Scientist: The target is a DRTGG domain-containing protein from an Armatimonadota bacterium: MRWSDLVAALDATEAVSAPDFEFENCAAADLLSDILGTDKEDFVILTGQASPQAIRTAIAVGALGMVVVRGKHLPAETIALAENHGVPLAVTRLRMFETCVTAGEHLWTSPSIKS

The starting binder is a nanobody: EVQLQESGGGLVQAGGSLRLSCAASGSTISKYVMGWYRQAPGKQREVVAVINIKGKLNYVDSVKGRFTISRDNAKNTVYLQMNSLKPEDTAVYYCNVLSVFDPSLDEWGKGTLVTVSS

Predicted complex (target, then binder):
Amino acid sequence: MRWSDLVAALDATEAVSAPDFEFENCAAADLLSDILGTDKEDFVILTGQASPQAIRTAIAVGALGMVVVRGKHLPAETIALAENHGVPLAVTRLRMFETCVTAGEHLWTSPSIKS
Amino acid sequence: EVQLQESGGGLVQAGGSLRLSCAASGSTISKYVMGWYRQAPGKQREVVAVINIKGKLNYVDSVKGRFTISRDNAKNTVYLQMNSLKPEDTAVYYCNVLSVFDPSLDEWGKGTLVTVSS
Repeated sequence: MRWSDLVAALDATEAVSAPDFEFENCAAADLLSDILGTDKEDFVILTGQASPQAIRTAIAVGALGMVVVRGKHLPAETIALAENHGVPLAVTRLRMFETCVTAGEHLWTSPSIKS
Repeated sequence: EVQLQESGGGLVQAGGSLRLSCAASGSTISKYVMGWYRQAPGKQREVVAVINIKGKLNYVDSVKGRFTISRDNAKNTVYLQMNSLKPEDTAVYYCNVLSVFDPSLDEWGKGTLVTVSS
């Protein structure tokens, strides 16, 4: 799935843009410890976290991008950290469940490649 | 406390190879998230390759199969092996260390210029 397709499907606003990319999975969590514990590859994070620490966590686990749910305000420090590390960052007004369902519909059109 | 010095940049023809080095001093790099980033003229800085906290290697799609990030803990050095170089790889390349929990420990290198001619 392409990042640009996810952003469009979620009606998201990009706070930090980057060259488009493909990804294979999503990791949805609000707890940083759950994000840090992921073993997923080629994934985008879906989270309710808007803090700079969430961006640091995304970088640390090798996430390809991050979507913040519920239309949360992104502090300037969060945006700056994502910008400086080239982390694609978008915000959707959707809540977590709807965000996950929408992402899953696009990712899981071929059930044999999903987990 | 960590200080970073990149080297190995230069002019190379398309299809060629370069190896970038990032020597660290002041702390051991094995405790940090290490990465290579690049910034082409008039563009935003983008991630190239990262060694994550579990030691797993991640790459931007445009360099997969061509670039390899590695770490030598004995030399306290991170490398970027760049093969099959293309003109669109032309950029200033930066080394970065990132601490997951303490932003005061983050550091950027000064950058090394890579120019790929057609």

Numbering runs sequentially along each chain, with no antibody scheme. How does the binder sit?

Colleague: The structures are models, so every effect on binding is a prediction too. The binder lies against a largely helical surface. In CDR3, L98 packs against the target's R56, I59 and H85, D106 forms a salt bridge with R56, and N96 hydrogen-bonds to H85. V33 in CDR1 and I53 in CDR2 rest on the target's A60, while framework residues Y37 and W108 lie against its H85.

Scientist: In the first round, what's the verdict on I53T with F101Y?

Colleague: Favourable: predicted binding improves, and this becomes the parent, the design that edits build on. In CDR2, I53 packs on the target's A60 and shares a backbone hydrogen bond with it, whereas T53 has no lasting contact. In CDR3, F101 packs on the target's L36, whereas Y101 only grazes L36 and Q53. Nearby, the binder's K54 loses a bond to T38, but N52 gains one to the backbone of A60, and K56 to the backbones of K40 and V61. That rearrangement may explain the gain, though neither edit can take the credit alone.

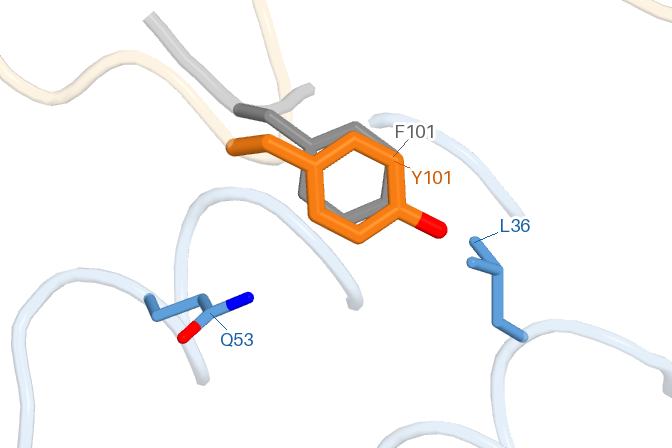
F101Y beside the target's L36 and Q53, with the old side chain gray, the new one orange and target residues blue. The close-ups each come from a single predicted structure, whose polar contacts are dashed; the text counts only contacts that most of the models share.

Scientist: Does L98E with P103D strengthen or weaken the complex?

Colleague: It weakens it sharply in the model. Both new CDR3 acids form salt bridges with the target's R56, and position 103 keeps its backbone bond there. But E98 loses the leucine's packing on I59. Charge pairing may not repay the lost hydrophobic contact, although replacing a rigid proline could also matter.

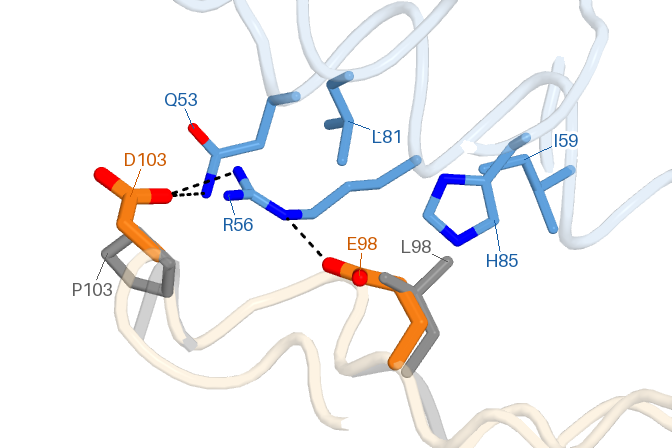
L98E and P103D, shown with the target's R56, I59 and H85.

Scientist: How would N52Y change the interaction?

Colleague: It would weaken it greatly, by prediction. Tyrosine spreads over the target's A60, V61 and G62, but gives up the asparagine's hydrogen bond to the A60 backbone. The binder's K64 also loses its salt bridge to D42, and S99 its backbone bond to R56. The ring probably disturbs a close polar fit.

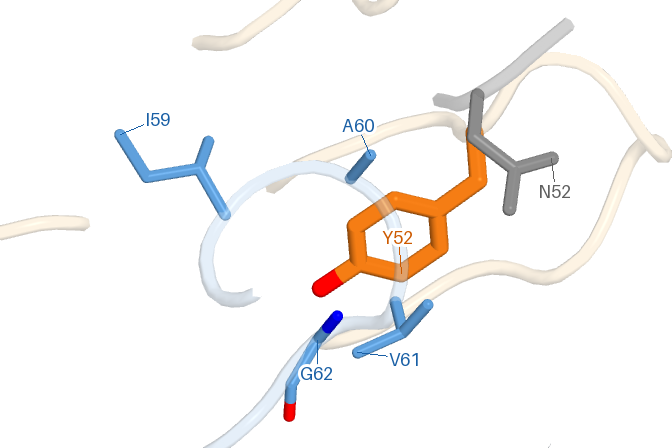
N52Y with the target's A60, V61 and G62.

Scientist: Would swapping the parent for the Y101T variant improve our hit?

Colleague: No, it's a predicted setback. Tyrosine brushes the target's L36 and Q53, and threonine brushes only Q53. Such faint contacts don't explain the loss well. A short, branched side chain may suit this part of CDR3 less.

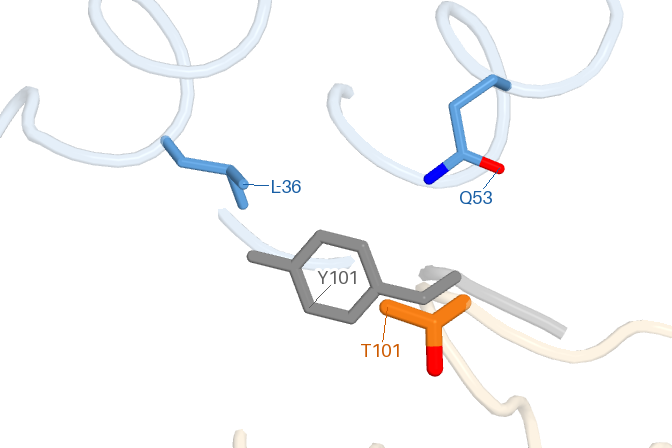
Y101T with the target's L36 and Q53.

Scientist: What does N96V with L98E do to the strength of the complex?

Colleague: It's expected to weaken it severely. In the parent, N96 lightly touches the target's H85 and L98 packs on R56 and I59. The variant can't be placed reliably on the target, so I can't describe its contacts or divide the blame.

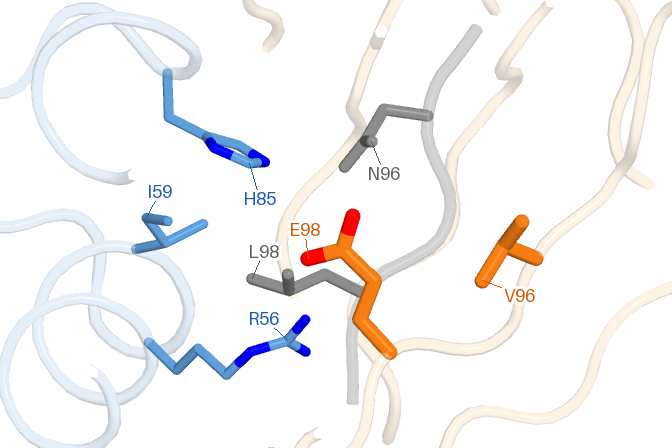
N96V and L98E with the target's R56, I59 and H85.

Scientist: What's the verdict on V33Y, in CDR1?

Colleague: Unfavourable, with much weaker predicted binding. Valine rests on the target's A60, and tyrosine reaches I59 as well. Meanwhile the binder's N52 and K56 lose their bonds to the backbone of A60, K40 and V61. K56 picks up a salt bridge with E41 and K54 a bond to L36, but these apparently don't compensate. I'd infer that the extra bulk displaces CDR2.

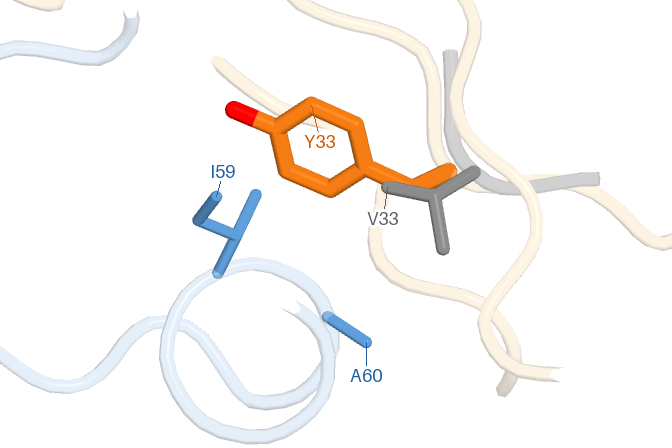
V33Y with the target's I59 and A60.

Scientist: Does N52F strengthen or weaken the complex?

Colleague: It weakens it considerably, according to the model. Phenylalanine packs on the target's L36 and A60, but has no polar group to bond with the A60 backbone. The binder's K56 also shifts from K40 and V61 to T38. As with tyrosine, ring packing seems a poor substitute for the small amide's hydrogen bond.

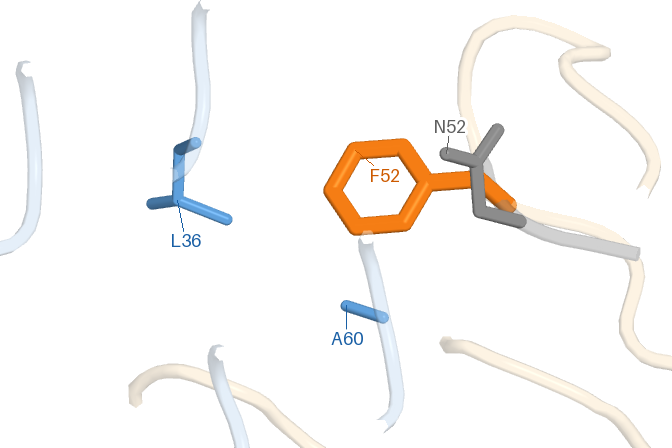
N52F with the target's L36 and A60.

Scientist: How would L98V change the interaction?

Colleague: It likely wouldn't change the predicted strength. The shorter valine still packs on the target's R56 but no longer reaches I59. The binder's V100 gains packing on L36 and a backbone bond to R56, which may offset that. So the I59 contact is dispensable, at least when position 98 stays compact and hydrophobic.

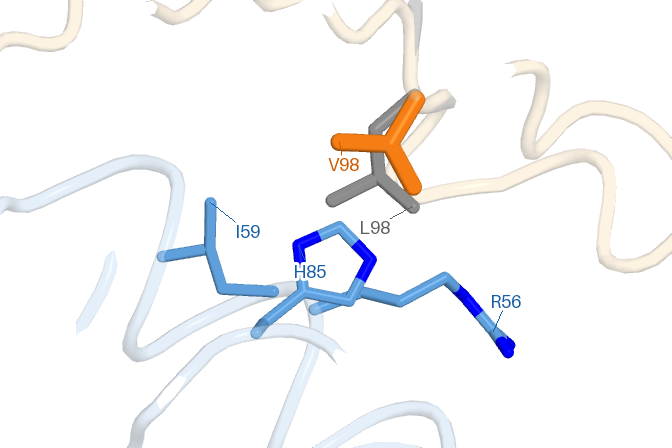
L98V with the target's R56, I59 and H85.

Scientist: Would swapping the parent for the L98Y variant improve our hit?

Colleague: No, the prediction is a major setback. Leucine fits against the target's R56 and I59, while the tyrosine variant has no dependable binding arrangement. Since valine is tolerated, the ring may simply be too large for the space, but there are no trustworthy contacts to confirm it.

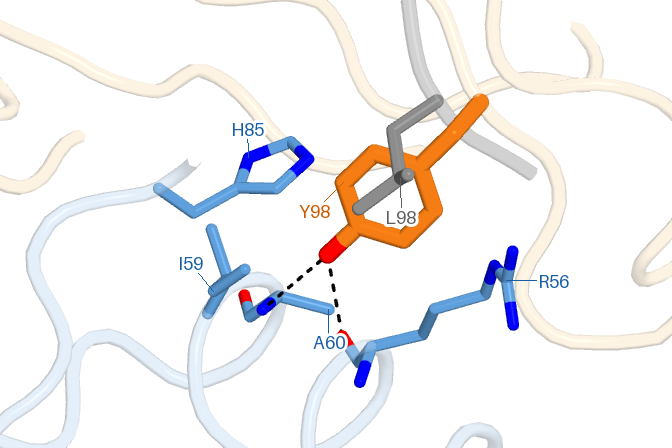
L98Y with the target's R56, I59, A60 and H85.

Scientist: What does L105I do to the strength of the complex?

Colleague: It strengthens it in the model, so the new parent carries I53T, F101Y and L105I. L105 makes a backbone hydrogen bond to the target's R56. I105 has no persistent contact, and the binder's V100 gains a backbone bond to R56. Isoleucine branches closer to the main chain than leucine does, so it may help indirectly by shaping CDR3.

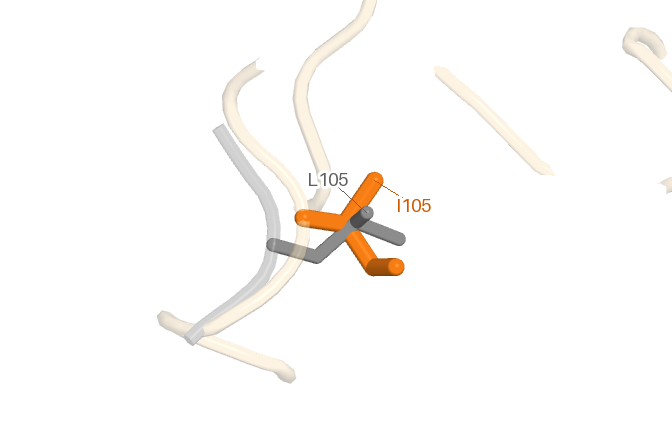
L105I, with no target residue close enough to be drawn.

Scientist: What's the verdict on K54A?

Colleague: Neutral. Predicted binding is about the same, and the parent stays. Neither lysine nor alanine keeps a contact with the target from this CDR2 position, so the long, positive side chain appears to contribute little.

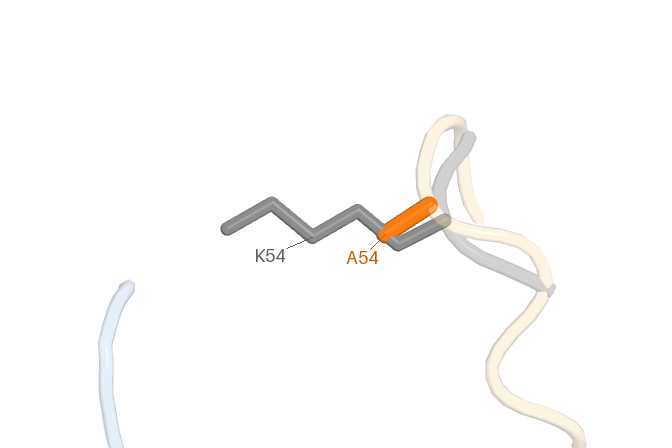
K54A, with no target residue near enough to show.

Scientist: Does L57E strengthen or weaken the complex?

Colleague: It does neither, as modelled. This CDR2 residue doesn't engage the target as leucine or as glutamate. Even a switch from hydrophobic to charged seems to matter little without a partner across the interface.

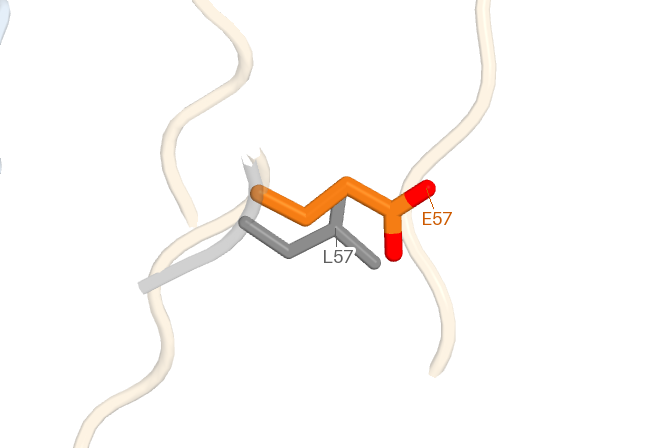
L57E, with no target residue within drawing range.

Scientist: How would K54A together with S104D change the interaction?

Colleague: It likely wouldn't change predicted binding. Neither position holds on to the target before or after. Since K54A is neutral alone, the added CDR3 aspartate appears neutral too, and it forms no lasting salt bridge with the target's R56.

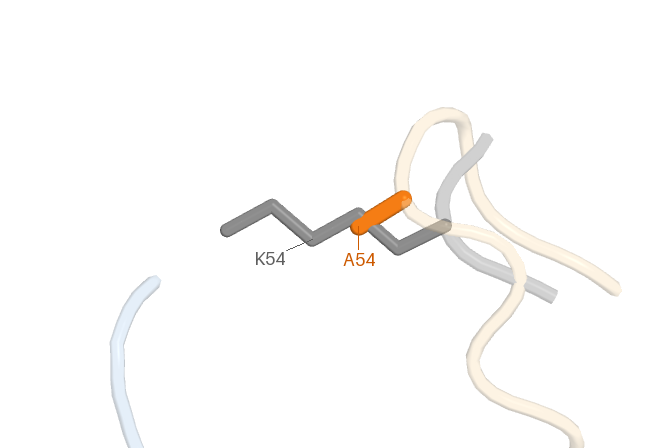
K54A, with no target residue close enough to appear.

Scientist: Would swapping the parent for the Y101Q variant improve our hit?

Colleague: No, it's expected to be a lateral change. Glutamine loses the light touch on the target's L36 and still grazes Q53. Threonine has the same contact pattern yet fares worse, so the contacts don't separate them. Position 101 doesn't seem to need a ring, though length or branching may matter.

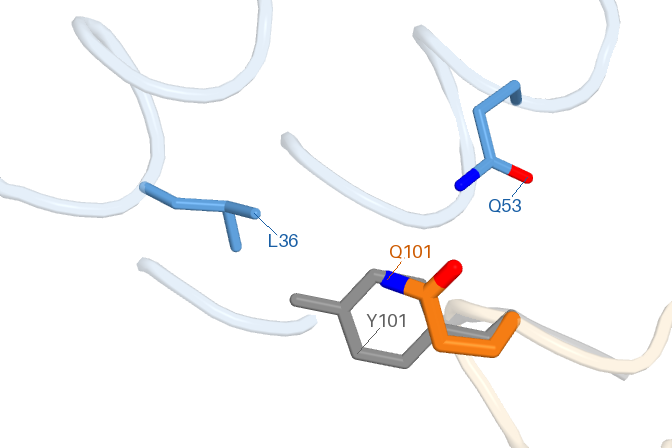
Y101Q with the target's L36 and Q53.

Scientist: What does V100F do to the strength of the complex?

Colleague: It weakens it, by prediction. Phenylalanine packs broadly over the target's L36, Q53, R56 and T57, but the backbone hydrogen bond from this CDR3 position moves from R56 to Q53. Accommodating the ring may pull the loop out of a better placement, despite the wider contact.

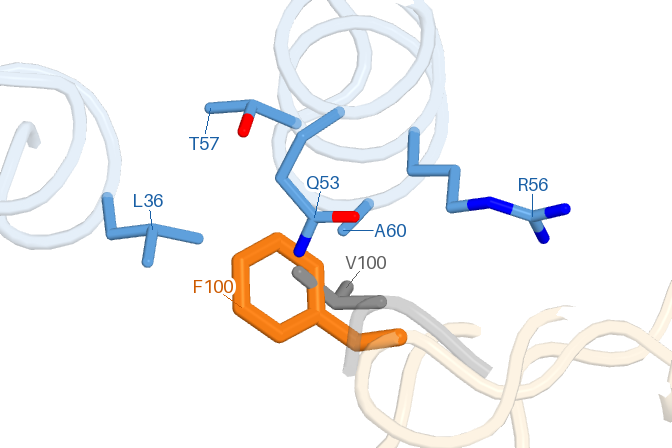
V100F with the target's L36, Q53, R56 and T57.

Scientist: What's the verdict on L98E with D106H?

Colleague: Unfavourable, with weaker modelled binding. E98 forms a salt bridge with the target's R56 and both packs on and hydrogen-bonds to H85, but loses the leucine's packing on R56 and I59. H106 drops the aspartate's bond to H85, and V100 switches its backbone bond from R56 to Q53. Every pair containing L98E so far loses ground, which makes the acid suspect without isolating it.

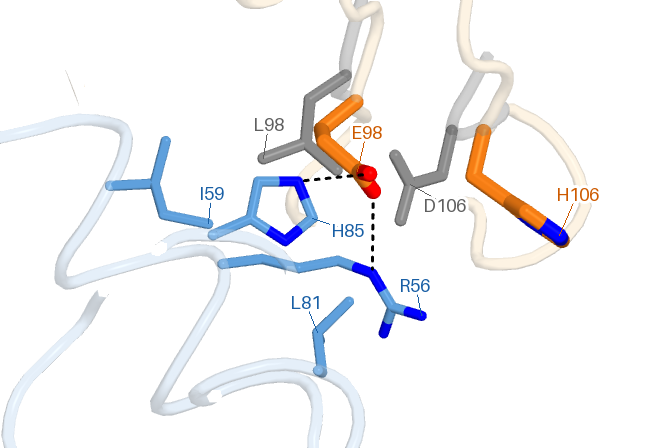
L98E and D106H with the target's R56, I59 and H85.

Scientist: Does N96S strengthen or weaken the complex?

Colleague: It's predicted to weaken it. Asparagine only just reaches the target's H85, and the shorter serine has no regular contact. The binder's D106 trades its bond to H85 for a salt bridge with R56, and V100 loses its backbone bond to R56. N96 may therefore matter mainly for positioning the rest of CDR3.

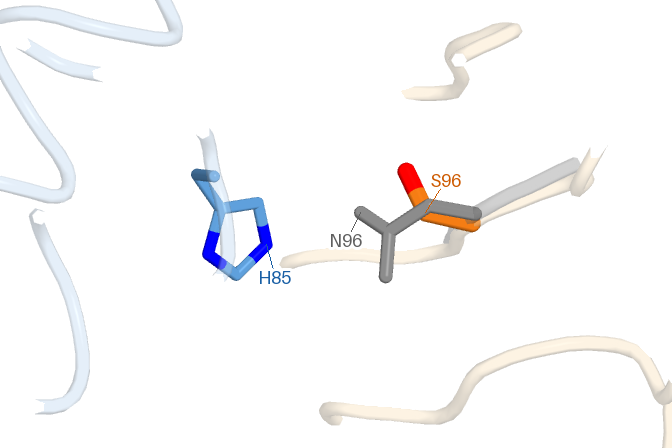
N96S with the target's H85.

Scientist: How would V100Q change the interaction?

Colleague: It would weaken it, going by the model. Glutamine packs on the target's A60, and the backbone bond again moves from R56 to Q53. A polar side chain and an aromatic one produce the same shift, which suggests that valine's compact shape is what suits this spot.

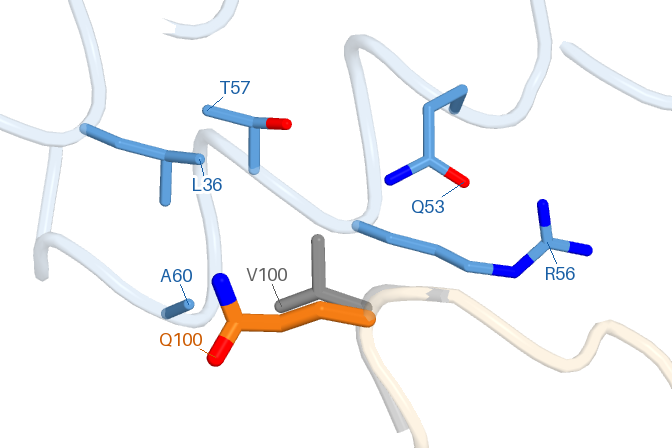
V100Q with the target's Q53, R56 and A60.

Scientist: Would swapping the parent for the variant with N52D and N96F improve our hit?

Colleague: No, it's a large predicted setback. D52 only skims the target's A60. Aspartate lacks asparagine's amide donor, which could explain the missing bond to that backbone. F96 packs on I59 in place of the light touch on H85. The binder also loses the bonds from K56 to V61, V100 to R56 and D106 to H85, with D106 pairing with R56 instead. Either edit could be responsible, or both.

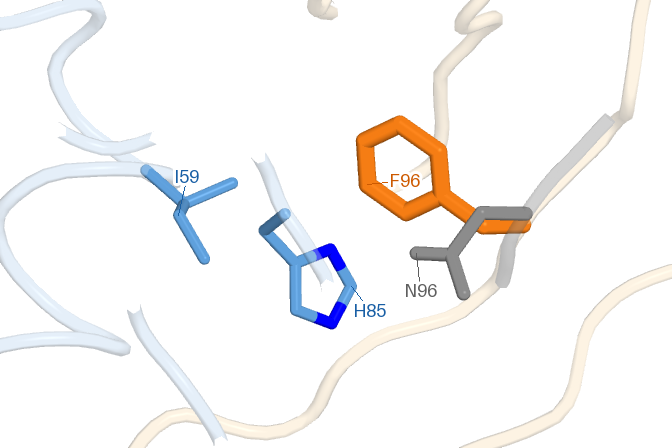
N96F with the target's I59 and H85.

Scientist: Which design is best overall?

Colleague: The one carrying I53T, F101Y and L105I: EVQLQESGGGLVQAGGSLRLSCAASGSTISKYVMGWYRQAPGKQREVVAVINTKGKLNYVDSVKGRFTISRDNAKNTVYLQMNSLKPEDTAVYYCNVLSVYDPSIDEWGKGTLVTVSS

It's predicted to bind far better than the starting design, and its interface is modelled with confidence. Yet none of those edited residues makes a firm contact with the target, so they probably act by repositioning their neighbours.

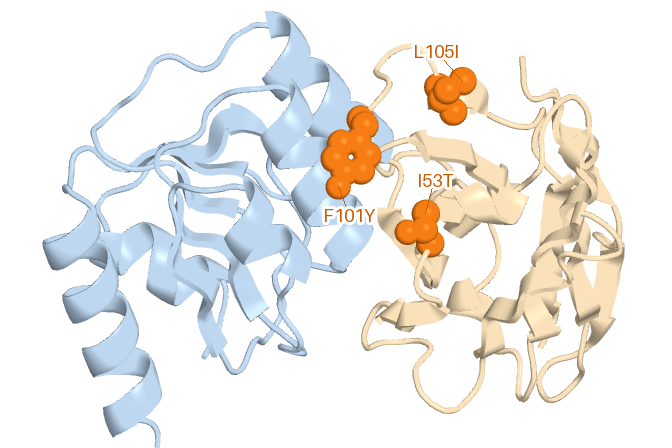
The whole final complex, with the target pale blue, the binder pale orange and side chains that differ from the start as orange spheres.

Scientist: So what does this target want from a binder?

Colleague: The predictions favour a close fit around the target's R56, I59, A60 and H85. On the binder, that means a compact hydrophobic residue at 98, leucine or valine, and valines at 33 and 100, with the V100 backbone bonded to R56. They favour asparagine at 52 for its bond to the A60 backbone, and at 96, apparently to support CDR3. Isoleucine is preferred to leucine at 105.

Around that core, the binder's K56 bonds to the backbone of K40 and V61, N58 packs on G62, and K64 pairs with D42. D106, Y37 and W108 meet the target's H85, while framework Q44 and R45 bond to the backbone of S17 and N84. Positions 54, 57 and 104 tolerate the edits tried.

The predictions argue against aromatic rings at 33, 52, 98 and 100, glutamine at 100, serine at 96 and threonine at 101. They also caution against an acid at 98, since in these models a new salt bridge to R56 never comes with stronger binding.